The target was an RNA-binding S4 domain-containing protein from Lactobacillaceae.

Target sequence: MDSAVFQHFRPEERPFIERINDWRNQALNEYRPILTDFLDPRQVFLIEAVLGKLDDTFRYWQDGGYNQAERQRVIFAPGYFQPESADFQIKLFEIKYPTKFATLSHGRILGTLVNSGLDRSQFGDIITDGERWQFFGVETMSQFFTEQITKIGPINVRVESVPLLEAVTPVVDWQDETIIVTSMRLDTIIAETFNISRQRAKDLVENSRVQVNWSVNEHPDFQVDLLDMLSVRKYGRIQIREVLGKTRKERYKLEIATLRRESLSH

Starting nanobody, numbered sequentially along the chain: EVKLVESGGGLVQPGGSLRLSCAASGFTFSEYYMGWYRQTPGKQRDLVADIPDTGRTFYGDSVKGRFTISRDNTKNTVYLQMNSLKPEDTAVYYCAARAGLSSPIDYWGQGTQVTVSS

None of these binders was made or assayed, and all structures and binding effects are predictions.

## Variant 1: Y59->K and S103->R

With Y59->K in CDR2 and S103->R in CDR3, binding was expected to decrease sharply relative to the starting design, the first baseline. Binder Y59 had only grazed target Y80, and binder S103 had grazed target R32. The variant could not be placed reliably on the target. Repulsion between the new arginine and R32 may have contributed, but the mutations were not separated. Both were discarded.

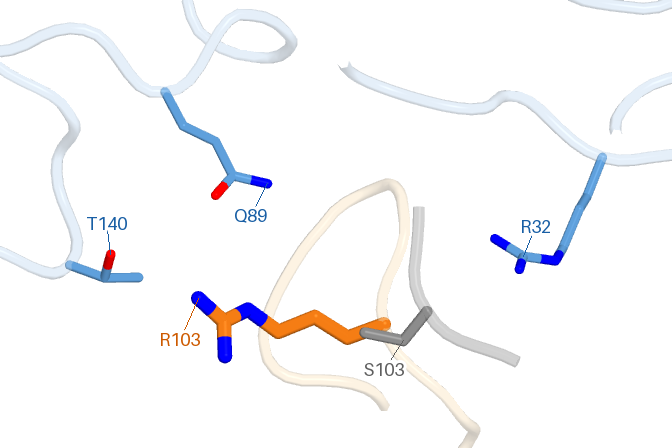
S103->R is shown with the old side chain in gray, the new one in orange, and target R32, Q89 and T140 in blue. In every panel, a dashed line is a polar contact in that particular model; a bond that most other predictions lack is treated as absent in the text.

## Variant 2: P52->Y and F58->A

With P52->Y and F58->A in CDR2, the nanobody was predicted to bind better. Binder P52 had made no consistent contact, whereas Y52 lightly touched target F81 and D87. Binder F58 had rested against target Y80 and F81, and the smaller alanine retained only Y80. Binder R56 also gained a hydrogen bond to the backbone of target Q82. The new contacts may have outweighed the lost packing, although this comparison could not assign credit. The variant became the baseline.

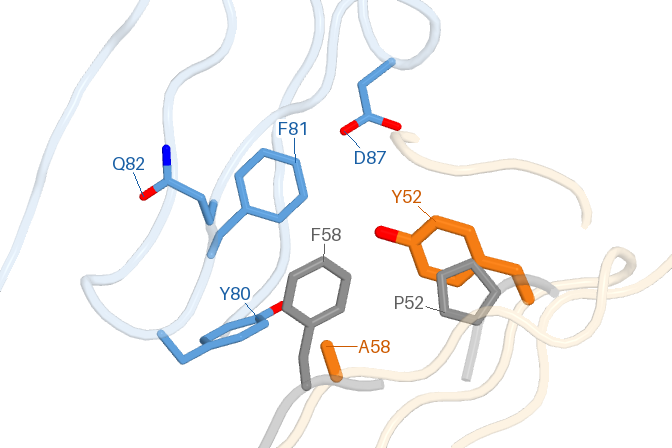
F58->A and P52->Y are shown with target Y80, F81, Q82 and D87.

## Variant 3: Y52->L and D53->S

For Y52->L and D53->S in CDR2, predicted binding was much lower. Binder Y52 had brushed target F81 and D87, while binder D53 had no lasting contact. No dependable binding mode emerged. Loss of the aromatic ring or a change in loop shape could have been responsible, but such sparse contacts did not explain the size of the drop. The baseline was kept.

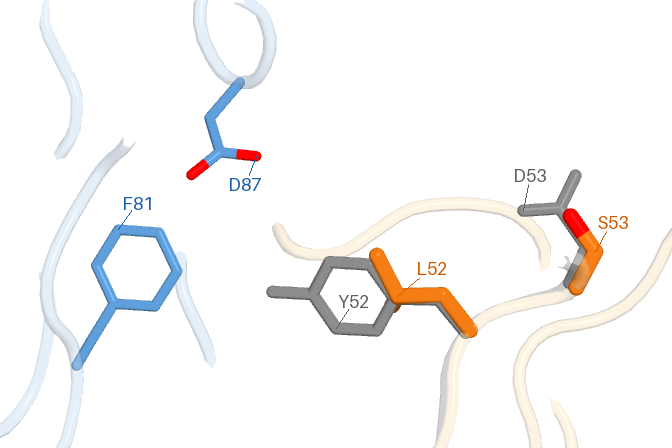
Y52->L and D53->S are overlaid on the baseline pose beside target F81 and D87.

## Variant 4: S103->K and P104->R

The CDR3 mutations S103->K and P104->R greatly worsened predicted affinity. The backbone of binder S103 had formed a hydrogen bond to target R32, and binder P104 had lightly touched target E30 and R32. The variant had no convincing pose. Two added positive charges near R32 may have been unfavorable, and removing proline may have loosened the loop. Neither mutation was retained.

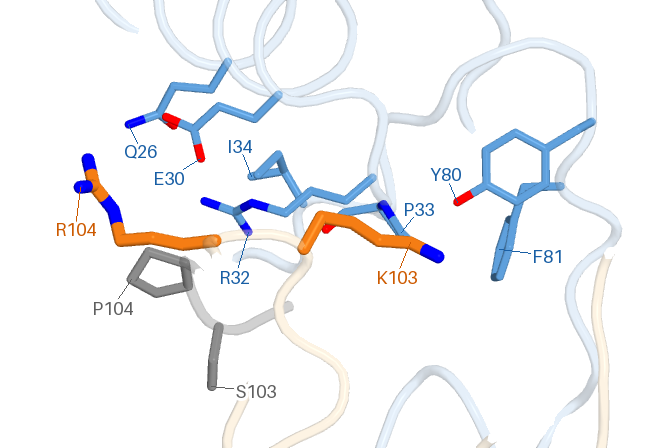
S103->K and P104->R are superimposed on the baseline pose, with target residues including E30, R32 and P33.

## Variant 5: L101->Y and S102->V

Once L101->Y and S102->V were introduced into CDR3, binding was expected to fall far below the baseline. Binder L101 had packed against target P33, F81 and D87. Binder S102 had contacted target I34 and L35, with hydrogen bonds from its own backbone to R32 and from its side chain to the L35 backbone. The new complex could not be modelled with confidence. Tyrosine may have been too bulky for the leucine site, while valine lacks serine's hydroxyl. The baseline was unchanged.

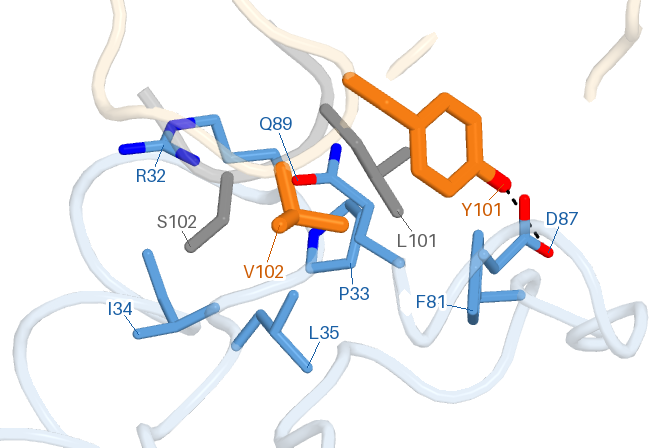
L101->Y and S102->V are shown among target R32, P33, I34, L35, F81, D87 and Q89.

## Variant 6: A58->F

With A58->F restoring the original CDR2 residue, the nanobody was predicted to bind better. Alanine had reached only target Y80, whereas phenylalanine lay against Y80, F81 and Q82, probably covering this aromatic patch more fully. This variant became the baseline. It differed from the start only by P52->Y, which indicated that the tyrosine had produced the gain in variant 2 despite the accompanying alanine.

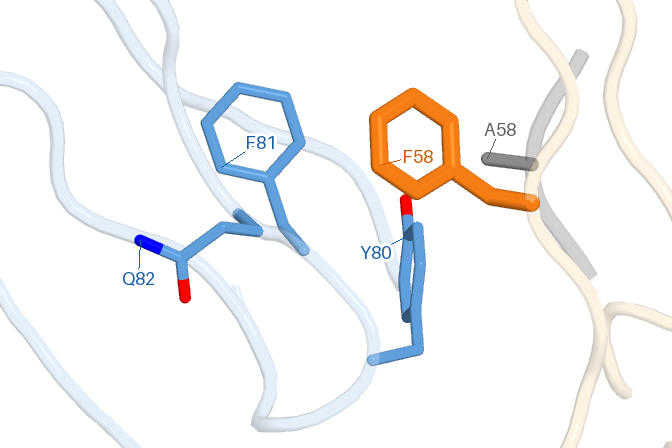
A58->F is shown beside target Y80, F81 and Q82.

## Variant 7: S102->Y

For S102->Y in CDR3, predicted binding was roughly steady. Tyrosine preserved the main-chain hydrogen bond to target R32 and the packing with I34 and L35, and extended to P33, I75 and Q89. Serine's hydrogen bonds to the backbone of target P33 and L35 gave way to one with the backbone of D87. The broader packing may have just compensated for the lost polar contacts. The baseline kept S102.

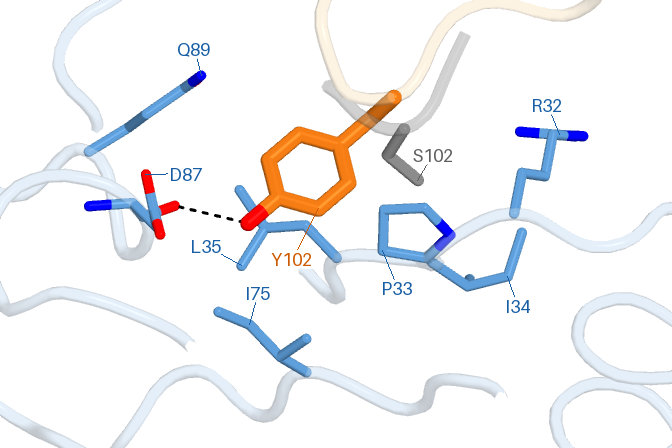
S102->Y is shown with target R32, P33, I34, L35, I75, D87 and Q89.

## Variant 8: Y52->F and S102->G

Combining Y52->F in CDR2 with S102->G in CDR3 severely weakened computed affinity. Binder Y52 had skimmed target P33, F81 and D87, and the binder S102 side chain had hydrogen-bonded to the backbone of target P33 and L35. No reliable pose was found. Each mutation removed a hydroxyl, and glycine may also have made CDR3 too flexible, but their contributions could not be distinguished. Both were dropped.

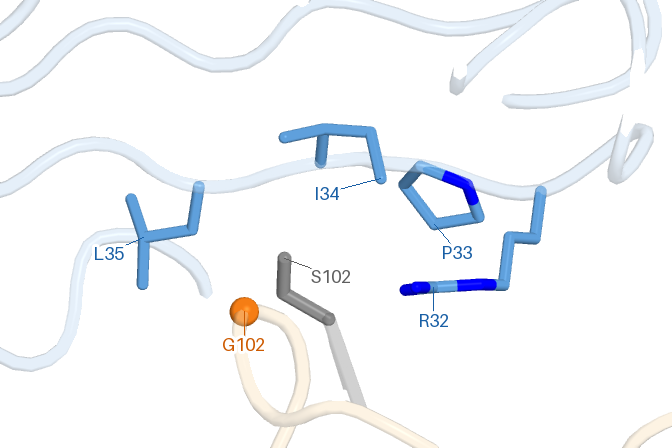
S102->G is shown beside target R32, P33, I34 and L35.

## Variant 9: R98->A and P104->Y

With R98->A and P104->Y in CDR3, binding was expected to decrease steeply. Binder R98 had made marginal contact with target P33, and binder P104 had rested on target R32. The variant's placement was uncertain. Removing a long, charged side chain along with a rigid proline could have altered how the loop met the target. The baseline stood.

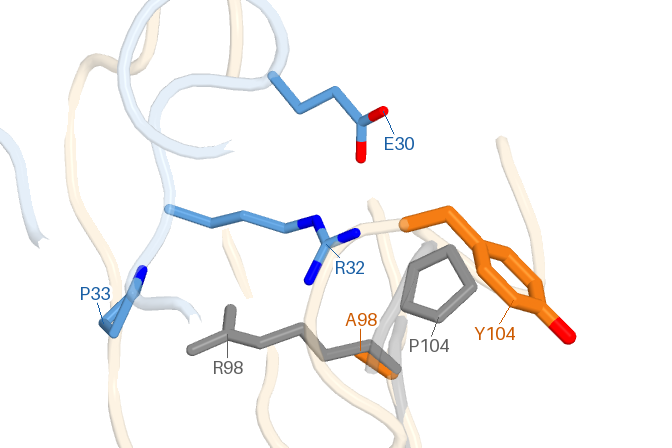
R98->A and P104->Y are laid onto the baseline pose near target E30, R32 and P33.

## Variant 10: R98->K

With R98->K alone in CDR3, the nanobody was predicted to bind far worse. The arginine had only grazed target P33, yet the lysine variant had no credible binding mode, so direct contacts did not account for the result. Because lysine kept the positive charge, arginine's shape or hydrogen-bonding capacity probably mattered, perhaps in supporting the loop. R98 was retained.

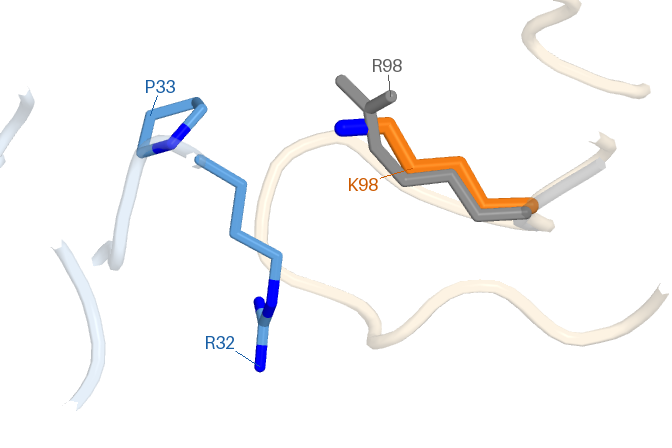
R98->K is shown with target R32 and P33.

## Variant 11: L101->I

For L101->I in CDR3, modelled binding was much lower. Leucine had nestled against target P33, F81 and D87, whereas the isoleucine variant could not be positioned confidently. The two residues are alike in size and hydrophobicity, but isoleucine branches closer to the backbone, suggesting that this site depended on precise shape. The baseline kept L101.

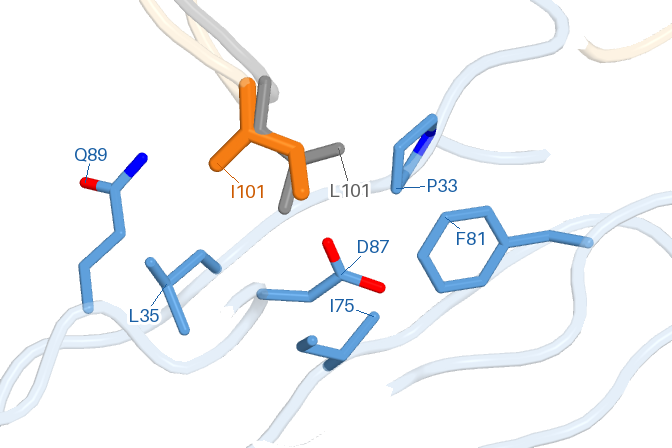
L101->I is shown among target P33, L35, I75, F81, D87 and Q89.

## Variant 12: Y52->L and P104->S

Y52->L in CDR2 together with P104->S in CDR3 greatly worsened predicted affinity. Leucine lost the light contacts that binder Y52 had made with target P33, F81 and D87. Serine only brushed target E30 and R32, whereas proline had packed against R32. Contact thus thinned at both positions, and either change could have contributed. Neither was carried forward.

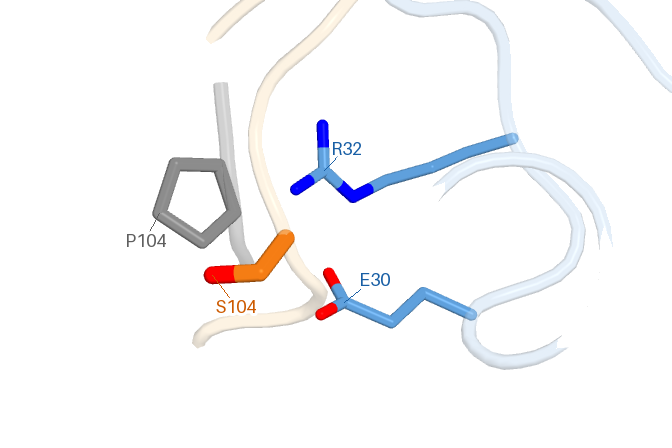
P104->S is shown beside target E30 and R32.

## Variant 13: P104->S

When P104->S was introduced alone, binding was expected to drop far below the baseline. The proline that had lain against target R32 was gone, and no trustworthy pose remained. This mutation was therefore sufficient for a large predicted loss, although that did not show Y52->L to be harmless. The proline ring plausibly both supplied a packing surface and restrained CDR3. P104 was kept.

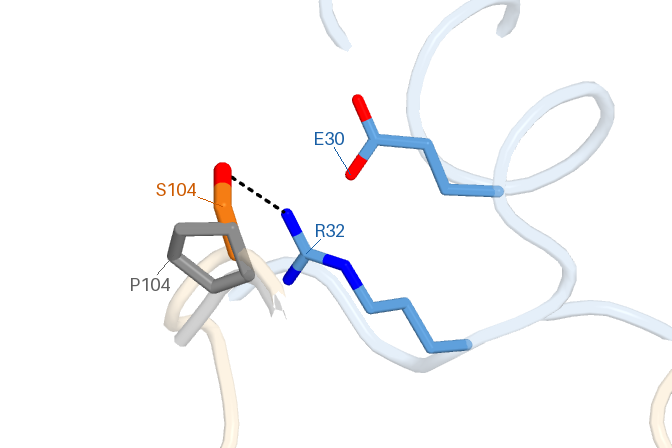
The single mutation P104->S is shown with target E30 and R32.

## Variant 14: D50->E and S102->Y

With D50->E in CDR2 and S102->Y in CDR3, the nanobody was predicted to bind better. Binder E50, like the aspartate before it, only grazed target Y80. Binder Y102 kept the main-chain hydrogen bond to target R32 and packed against P33, I34, L35 and I75, again exchanging serine's bonds to the P33 and L35 backbone for one to the D87 backbone. Since S102->Y alone had been about neutral, the longer acidic side chain at position 50 appeared to help, at least alongside Y102. Its contacts did not reveal why. Both mutations were adopted.

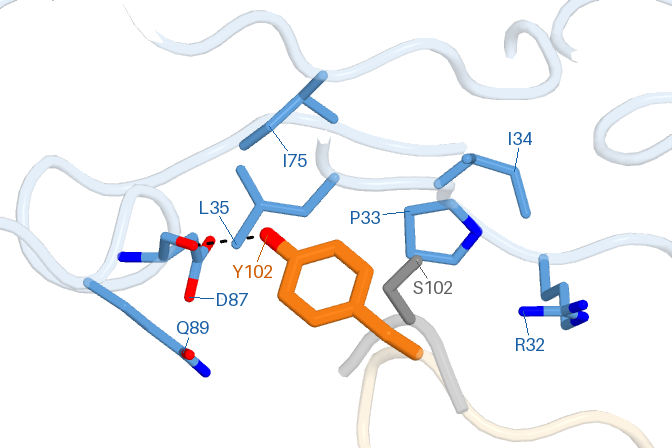
S102->Y is shown among target R32, P33, I34, L35, I75, D87 and Q89.

## Final design

Variant 14 was the best design overall, carrying D50->E, P52->Y and S102->Y. It was predicted to bind far better than the starting nanobody, and its interface was modelled with moderate confidence.

Final sequence: EVKLVESGGGLVQPGGSLRLSCAASGFTFSEYYMGWYRQTPGKQRDLVAEIYDTGRTFYGDSVKGRFTISRDNTKNTVYLQMNSLKPEDTAVYYCAARAGLYSPIDYWGQGTQVTVSS

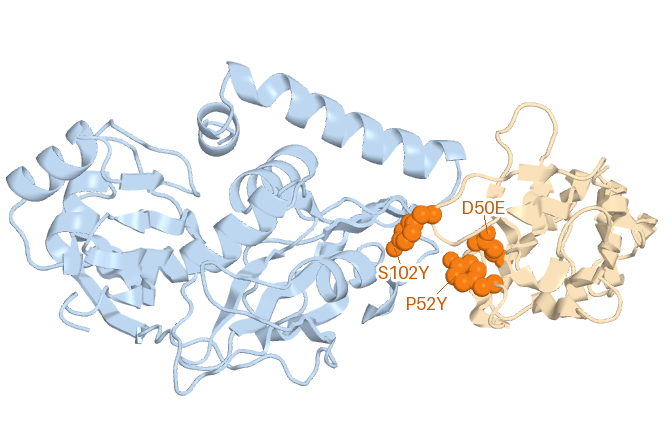
The final complex is shown with the target in pale blue, the binder in pale orange, and side chains that differ from the start as orange spheres.

## What the predictions favored

The predictions favored a CDR3 fitted closely along target residues R32 to L35. This meant leucine at binder position 101 against target P33, F81 and D87, proline at 104 against target R32, and arginine at 98 despite its slight contact. Position 102 accepted serine or tyrosine, each offering a hydroxyl to the target backbone.

In CDR2, they favored phenylalanine at 58 over target Y80, F81 and Q82, tyrosine at 52, and glutamate at 50 when paired with Y102. Binder R56 formed salt bridges with target E84 and D87 and a hydrogen bond to the Q82 backbone, while framework Y37 and L47 lay against target Y31 and Y80, respectively. These three binder positions were never varied, so their preferences remained untested.

The predictions argued against even seemingly mild CDR3 substitutions, as R98->K, L101->I and P104->S each caused a large computed loss. Positive charge at 103 or 104, valine or glycine at 102, and replacement of Y52 were also disfavored, although these were seen only in paired mutations.